# An antibody against the helical face of a DUF3293 protein

A tryptophan stands at one end of an arginine-rich helix in the target, a DUF3293 domain-containing protein from Acidithiobacillus. The binder was an antibody Fv. Every structure and binding verdict here came from computation, with nothing measured.

Target sequence: MDSVYRNSHYLIPGQLNLHIGGPAYGVRAAIITAWNPQSEPLSPWQNRIRQRRLVRLLDANGYRFLRSCCGVDAWWEESLMVFTMNESAAVKLARQFGQKAFVYLDGRRVWLVYV

Starting binder: VH: EVKLEESGGGLVQPGGSMKLSCAASGFTDDEVQIDWVRQSPEKGLEWVAEIFSLGDLSAIHYAESVKGRFTVSRDDSKSSVYLQMNSLRAEDTGIYYCSGALLFYWGQGTLVTVSA VL: QVVLTQSPGIMSASPGEKVTITCSASSSSEDFYWFQQKPGTSPKLWIYSTSELASGVPARFRGSGSGTSYSLTISRMEAEDAATYYCQQEGSYPLTFGGGTKLEIK

The predicted pose of the binder on its target:
Amino acid sequence: MDSVYRNSHYLIPGQLNLHIGGPAYGVRAAIITAWNPQSEPLSPWQNRIRQRRLVRLLDANGYRFLRSCCGVDAWWEESLMVFTMNESAAVKLARQFGQKAFVYLDGRRVWLVYV
Amino acid sequence: EVKLEESGGGLVQPGGSMKLSCAASGFTDDEVQIDWVRQSPEKGLEWVAEIFSLGDLSAIHYAESVKGRFTVSRDDSKSSVYLQMNSLRAEDTGIYYCSGALLFYWGQGTLVTVSA
Amino acid sequence: QVVLTQSPGIMSASPGEKVTITCSASSSSEDFYWFQQKPGTSPKLWIYSTSELASGVPARFRGSGSGTSYSLTISRMEAEDAATYYCQQEGSYPLTFGGGTKLEIK
């Protein structure tokens, strides 16, 4: 599981391709998904509902974010790059969406954070 | 499976108050997200309010036409959501639905009539 | 607020006809939803994410669009398709619906 996360691409389509341990290119953000809690596959419909709920919560609470995707080989998930979210807030949010880990950009490096 | 049931509608005079209830079952805690939507012949479908909270984040919003007069709330121990309606006006007349999972599930509606 | 204007307000179609209902948004929006409602019943989700059919919706239905222009199409009208159809946007608060299109069978 750890090697899957570390080998994954974290994409902002047409803009960025990020890797764990790589440069953050000056970006301060958290990359969080609502898809597939506990890494257990859900249906496409269930994942859409969960992702839209995450979008509504972030928007209602004043966060700016971009759509992103993460994955390797055949396994890809939608995610959100959430700007200026601090690490503590991201841990709480990821835990509440049942995620095992999320990605954190501190402006210099891309970190894998386990929840 | 998922079941939504509204109650509390009826006849009320302008300026009056009324509280609607939405009993929600078949959802998990992470799916407790309710929108209130009303319907009238003049305005059709009109979104009224939403309530969803998860951890430290919340999404509680109101349509401009009801801000300051309506309050949405929930009681997780009863799996219920409420719409408190104050200072009611004739234009608030309609069928009120509770809807869940981003308008995927709908109750049968409860009629609210505001008339002298 | 994003205002949704549906066209036409009322229309009739014969069995087998192609039907197109449009929904125009006052500003660019993301995903659109469509709801079907028959008299005496609650609205039913019909199309979500602009083009995805809800469970149980016949394959003759299609959703399309982007930006400010969206449509619902029935490739071949059937009597059971007579209903009122509403579009809806969720890109910004308040969430808004179109005024509805009442589709009748000739």
């Amino acid at each position: 599981m750890d090697s899957v996360y570390r080998n994954s691409h974290y994409l902002i389509p047409g803009q960025l391709n990020l890797h764990i341990g790589g440069p953050a290119y000056g970006v301060r953000a958290a990359i969080i998904t609502a898809w597939n809690p506990q890494s257990e596959p859900l249906s496409p419909w269930q994942n859409r509902i969960r992702q839209r709920r995450l979008v509504r919560l972030l928007d209602a609470n004043g966060y700016r974010f971009l759509r992103s995707c993460c994955g390797v080989d055949a396994w890809w998930e939608e995610s959100l790059m959430v700007f200026t979210m601090n690490e503590s807030a991201a841990v709480k949010l990821a835990r509440q969406f049942g995620q095992k880990a999320f990605v954190y950009l501190d402006g210099r490096r891309v970190w894998l954070v386990y929840v | 499976e998922v079941k939504l049931e509204e109650s509390g509608g009826g006849l009320v005079q302008p300026g009056g108050s009324m509280k609607l209830s939405c009993a929600a079952s078949g959802f998990t805690d992470d799916e407790v997200q309710i929108d209130w939507v009303r319907q009238s012949p003049e305005k059709g479908l009109e979104w009224v309010a939403e309530i969803f909270s998860l951890g430290d984040l919340s999404a509680i919003h109101y349509a401009e036409s009801v801000k300051g007069r309506f309050t949405v709330s929930r009681d997780d121990s009863k799996s219920s959501v409420y719409l408190q309606m104050n200072s009611l006006r004739a234009e608030d007349t309609g069928i009120y639905y509770c809807s869940g999972a981003l308008l995927f599930y709908w109750g049968q509606g409860t009629l609210v009539t505001v008339s002298a | 607020q994003v205002v949704l204007t549906q066209s036409p307000g009322i229309m009739s179609a014969s069995p087998g006809e192609k039907v197109t209902i449009t929904c125009s948004a006052s500003s660019s929006s993301e995903d659109f939803y469509w709801f079907q409602q028959k008299p005496g019943t609650s609205p039913k989700l019909w199309i979500y994410s602009t083009s995805e059919l809800a469970s149980g919706v016949p394959a003759r239905f299609r959703g399309s669009g982007s930006g400010t222009s969206y449509s619902l199409t029935i490739s071949r009208m059937e009597a059971e398709d007579a209903a009122t159809y509403y579009c809806q946007q969720e890109g910004s608060y308040p969430l808004t619906f179109g005024g509805g299109t009442k589709l009748e069978i000739k």

HC and LC mark heavy- and light-chain residues, numbered sequentially along each chain rather than by an antibody scheme. Residues without a prefix are the target's. At the start, acidic antibody side chains paired with R48, R52, R56, R67 and K92, while hydrophobic ones covered W45 and the patch around L57 and F97. Each mutant was built on, and compared with, the running best.

## The loops around the arginine-rich helix

LC Y93L ranked worse than the starting design. The tyrosine, in CDR-L3, had only grazed R56 and D59, and the leucine mutant could not be placed reliably on the target. Such light contacts did not explain the loss.

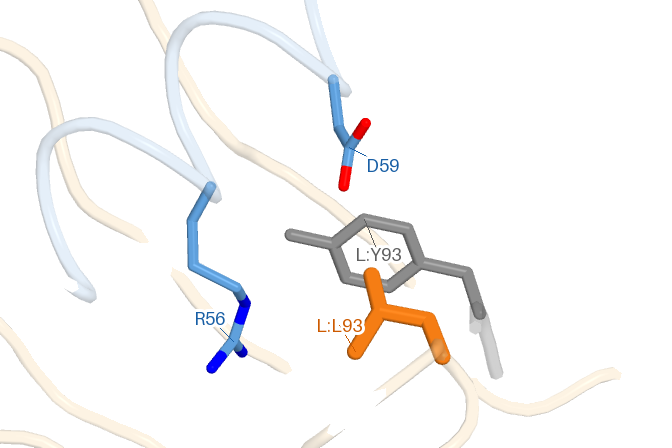
LC Y93L beside R56 and D59, with the old side chain gray, the new one orange and target residues blue. Dashes in these pictures mark polar contacts in a single prediction; the text counts only contacts that most of the models share.

HC G55T, LC E30D and LC S49T together were predicted to weaken binding. HC G55 had brushed Q96, LC E30 had formed a salt bridge with R67, and LC S49 had hydrogen-bonded to R48. A shorter acid or added branching might have disturbed these contacts, but no dependable complex emerged to show it.

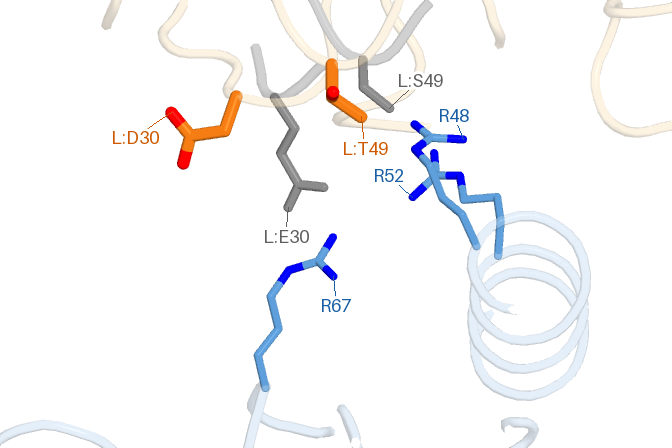
LC S49T and LC E30D with R48, R52 and R67.

The mutant combining HC F52M, HC F104L and LC Y93W was expected to be a weaker binder. It gave up the ring lying against R53 and L57 and the ring against W45, while enlarging the one near R56 and D59. Lost aromatic packing was a plausible cause, though the binding mode was uncertain and no edit was isolated.

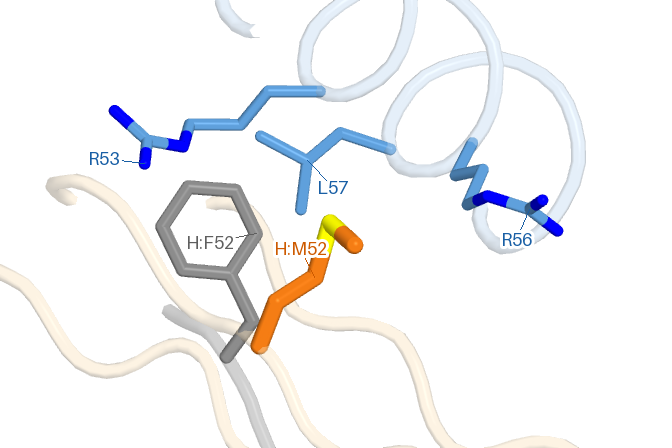
HC F52M with R53, R56 and L57.

LC L95P was predicted to be damaging. The leucine had made only glancing contact with R56, and the mutant had no trustworthy placement. Proline restricts the backbone, so it may have distorted CDR-L3.

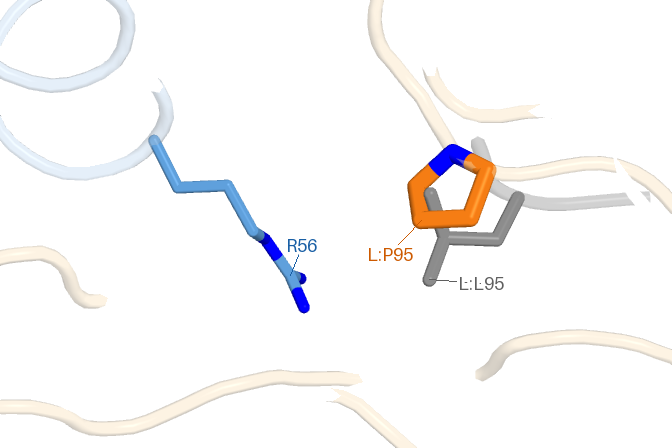
LC L95P near R56.

LC D31G also ranked worse. Glycine removed the CDR-L1 side chain that had formed a salt bridge with R48, and the model settled on no clear arrangement. This position may have needed a side chain able to engage the helix.

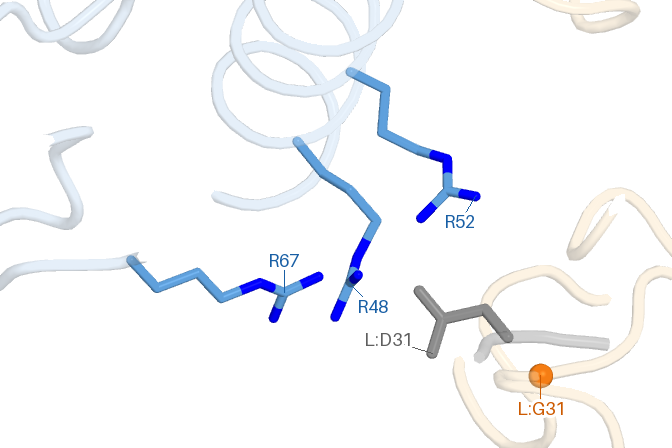
LC D31G with R48, R52 and R67.

With LC Y93P, binding was predicted to weaken. The ring bordering R56 and D59 was gone, and the docking was again unreliable. Since leucine had also fared poorly, the tyrosine seemed to matter more than its sparse contacts suggested. The starting design remained the running best.

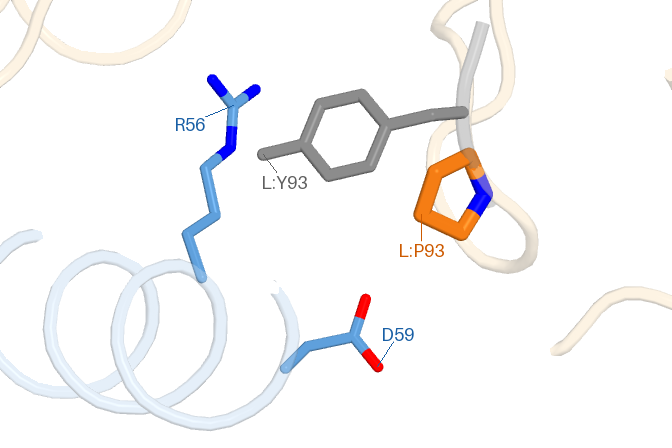
LC Y93P, laid onto the earlier design's pose, with R56 and D59.

HC V32H, LC S92E and LC P94T together ranked far better and became the running best. None of the original residues had held a steady target contact. Now LC E92 packed against V55, made a backbone hydrogen bond to R56 and formed a salt bridge with R67. LC T94 skimmed R56, while HC H32 still had no lasting contact.

The surroundings shifted too. HC H61 came against R56, LC E30 against R48, and LC Y33 hydrogen-bonded to W45. HC D35 lost its bridge to R56, HC L102 left R52, and LC S49 lost its bond to R48. An acid reaching R67 was an appealing explanation, but removing a proline could also have reshaped the loop, and the edits were never tested separately.

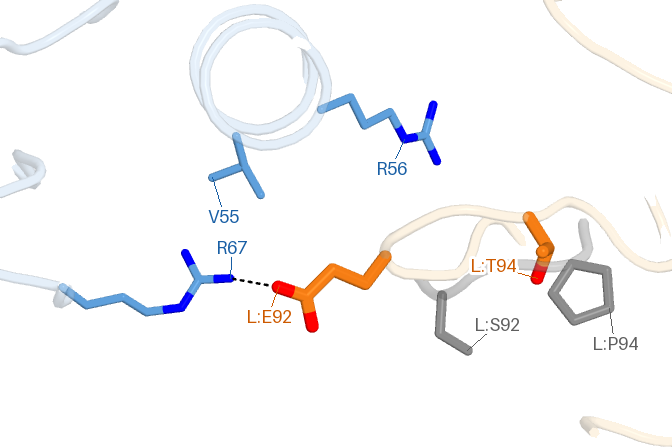
LC S92E and LC P94T with V55, R56 and R67, the old binder laid onto the new pose.

## CDR-H3 beside I49 and R53

HC L102E was predicted to be advantageous and was carried forward. Leucine had packed against I49 and R53. Glutamate kept the I49 contact and formed a salt bridge with R53, as did HC E50 nearby. The gain probably came from answering the arginine's positive charge where there had been only hydrocarbon.

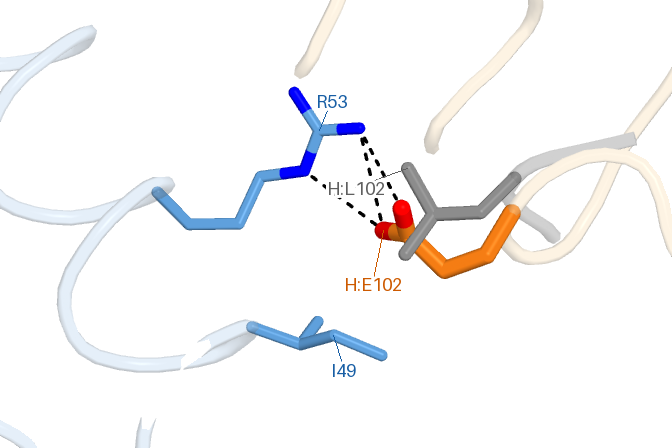
HC L102E with I49 and R53.

## The L57 patch and the arginines alongside

HC L54A, HC A59G and LC D31S, made together, ranked far worse. HC A54 still met Q96 and F97 but no longer reached L57. HC A59 had packed on R56 and L57, whereas glycine merely brushed L57 and A60. LC D31, by now bridging both R48 and R52, became a serine with just a hydrogen bond to R48.

Elsewhere, HC E50 lost its bridge to R53, and LC E90 and LC G91 lost their bonds to R56. New contacts, including ones with K92 and Y63, did not compensate. Shrinking all three side chains likely left the interface underfilled, though their shares were unknown.

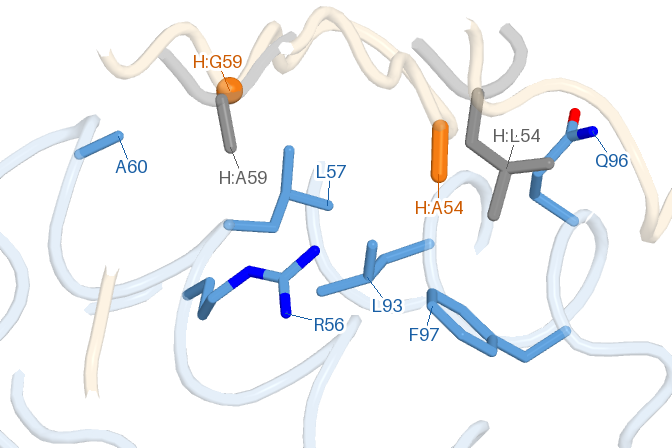
HC L54A and HC A59G with R56, L57, A60, L93, Q96 and F97.

The combination of HC L54I, LC D31Y and LC E90Q was predicted to be tolerated, leaving the running best in place. Isoleucine retained L57, Q96 and F97 and added R53. Tyrosine traded the LC D31 salt bridges for packing on W45 and R48. Glutamine stayed against R52 and lost the bridge to R56, but made a backbone hydrogen bond with R48. HC Q33 also bonded to R56, and HC E102 bridged to R52. Gains and losses may have cancelled.

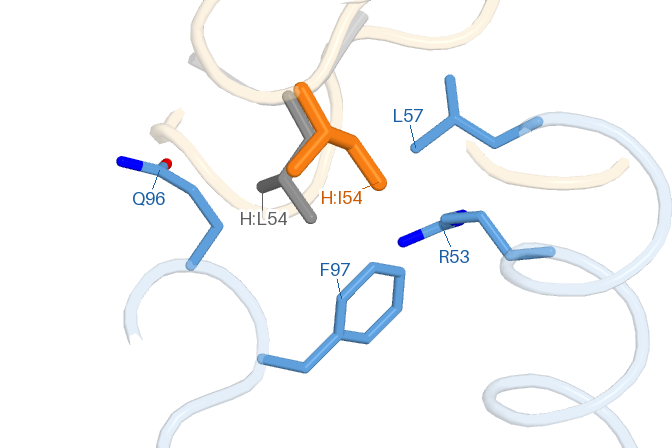
HC L54I with R53, L57, Q96 and F97.

HC E102D ranked about the same, so glutamate stayed. The shorter aspartate kept the salt bridge with R53 but gave up I49, suggesting that charge mattered more here than the extra packing.

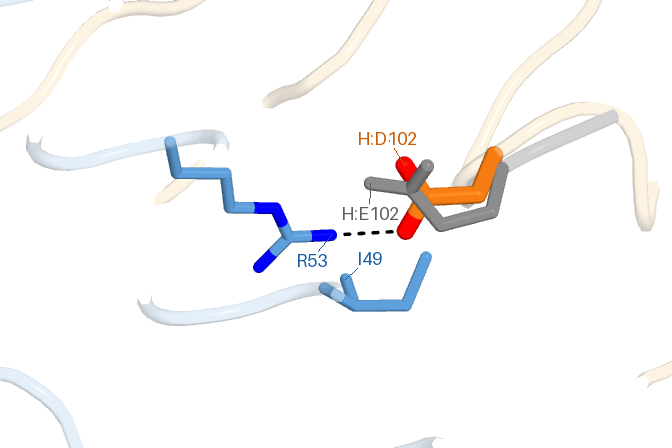
HC E102D with I49 and R53.

LC D31H was expected to give a weaker binder. Histidine packed on W45 and R48 without the aspartate's bridges to R48 and R52, and LC E90 switched its salt bridge from R56 to R48. Tyrosine had made similar contacts in a mutant that held its rank, albeit with other edits, so lost charge was at best a partial explanation.

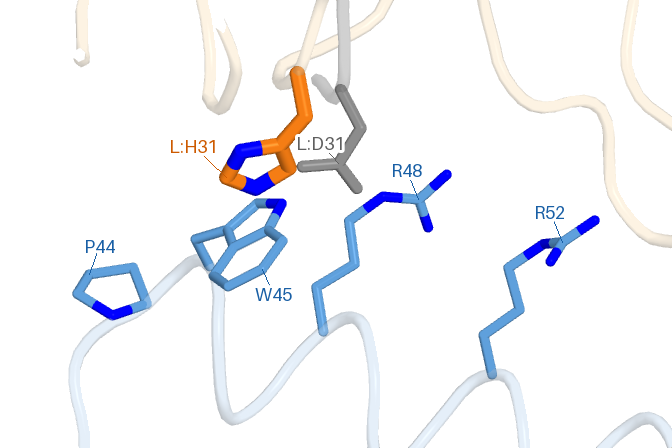
LC D31H with P44, W45, R48 and R52.

## CDR-H2 over R53 and L57

HC F52R was predicted to be severely damaging. The phenylalanine had rested on R53 and L57, and the mutant yielded no credible complex. Putting a positive charge beside R53 and R56 while removing a hydrophobic ring probably explained the drop.

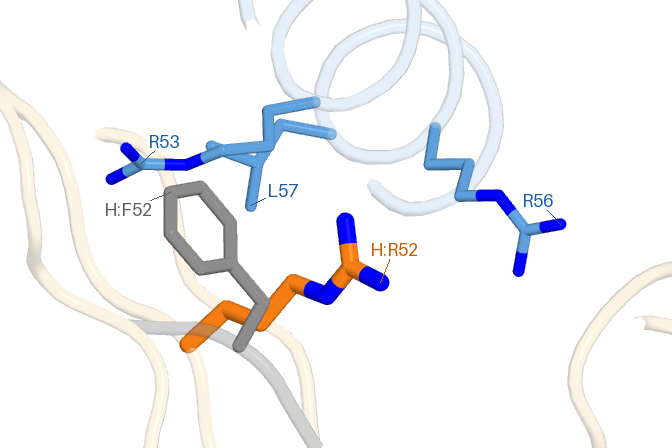
HC F52R with R53, R56 and L57.

HC T28P, HC Q33P and HC F52Y together were predicted to strengthen binding, and this mutant became the running best. HC P28, like the threonine, had no steady contact. HC P33 packed on R53 as glutamine had, and HC Y52 kept the ring against R53 and L57. LC E92 picked up packing on V55, while HC E50 lost its bridge to R53. These small changes did not account for the gain, although the prolines may have steadied CDR-H1.

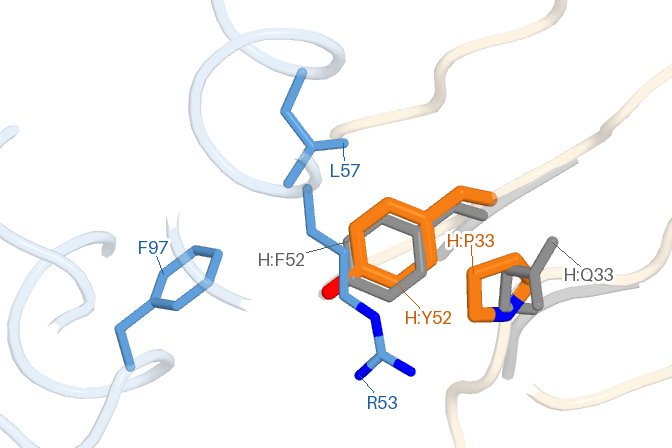
HC F52Y and HC Q33P with R53, L57 and F97.

## The contacts from W45 to R67

LC E90T left the ranking essentially unchanged and was not kept. Threonine preserved the packing on R52 but lost the salt bridge with R56, and LC D31 stopped packing on R48. As the glutamine mutant had hinted, this charge seemed dispensable, perhaps because R56 had other partners.

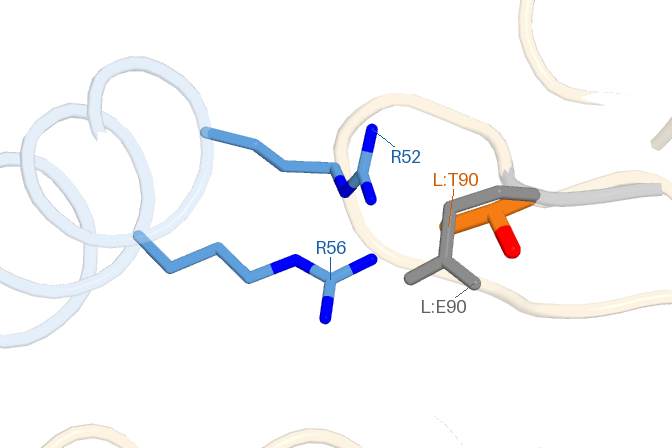
LC E90T with R52 and R56.

LC D31Q was predicted to be tolerated, without displacing the running best. In place of the bridges to R48 and R52, glutamine packed on W45 and R48 and hydrogen-bonded to the W45 backbone. HC E50 and LC G91 took up bonds to R52, while R56 lost those from LC E90 and LC G91 and gained one from HC H61. A neutral residue could apparently serve here when other polar contacts made up the difference.

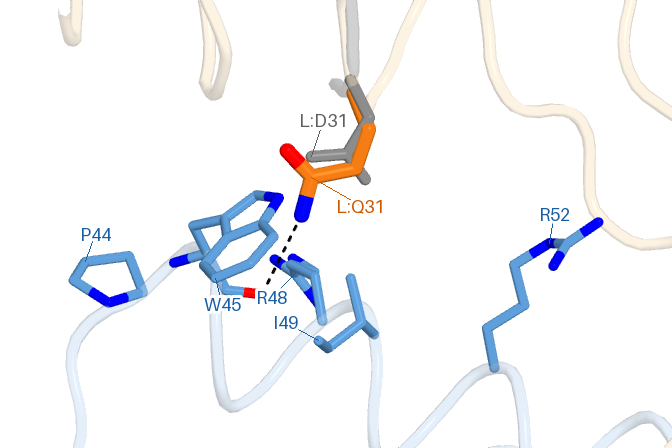
LC D31Q with P44, W45, R48, I49 and R52.

The mutant carrying HC Y52I, LC E92Q and LC Y93H ranked far worse. Isoleucine kept L57 but moved from R53 to R56. Glutamine retained the backbone bond to R56 while losing V55 and the R67 salt bridge. LC Y93 had by now been packing on V55, R56 and D59, whereas histidine only grazed the latter two. Any of these losses could have contributed, and new packing between HC L57 and L93 did not offset them.

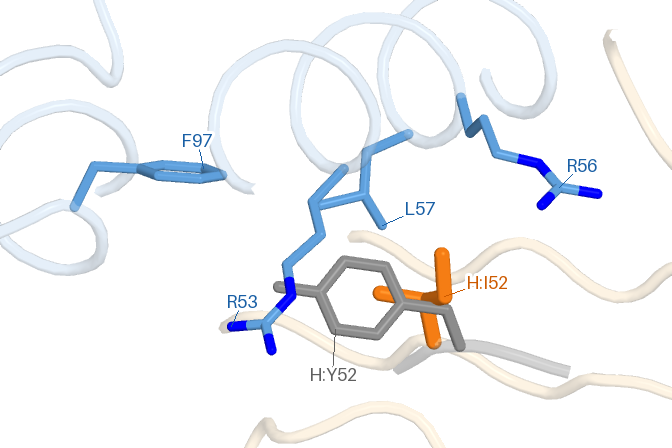
HC Y52I with R53, R56, L57 and F97.

## What the target wants from a binder

The overall best design carried HC T28P, V32H, Q33P, F52Y and L102E, with LC S92E and P94T. It ranked far better than the start, and its predicted interface was moderately confident.

Final binder: VH: EVKLEESGGGLVQPGGSMKLSCAASGFPDDEHPIDWVRQSPEKGLEWVAEIYSLGDLSAIHYAESVKGRFTVSRDDSKSSVYLQMNSLRAEDTGIYYCSGAELFYWGQGTLVTVSA VL: QVVLTQSPGIMSASPGEKVTITCSASSSSEDFYWFQQKPGTSPKLWIYSTSELASGVPARFRGSGSGTSYSLTISRMEAEDAATYYCQQEGEYTLTFGGGTKLEIK

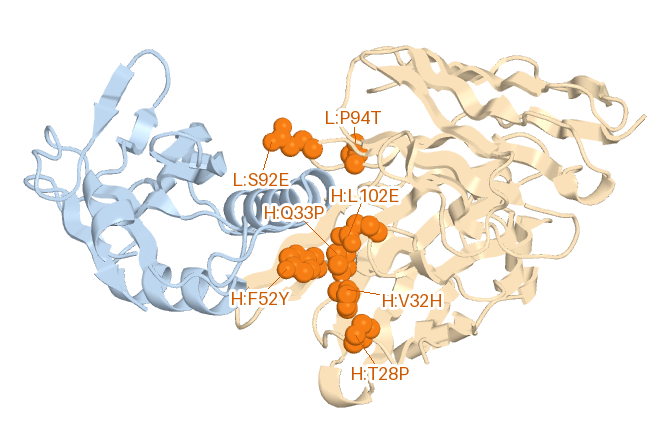
The whole final complex, with the target pale blue, the binder pale orange and side chains that differ from the start as orange spheres.

The predictions favored well-placed acids facing the arginines. The clearest case was HC 102, where either glutamate or aspartate paired with R53. Glutamate at LC 92, reaching R67, was also favored, though only tested alongside other edits. Not every salt bridge was needed: LC 90 accepted threonine, and LC 31 accepted glutamine as well as aspartate.

They also favored a phenylalanine or tyrosine at HC 52 over R53 and L57, and tyrosine at LC 93 along V55, R56 and D59. Grouped edits gave weaker support for a bulky aliphatic side chain at HC 54, against L57, Q96 and F97, and for keeping HC F104 on W45.

The changes to avoid, by these predictions, were a positive charge at HC 52, glycine or histidine at LC 31, leucine or proline at LC 93, proline at LC 95, and shrinking several contact residues at once.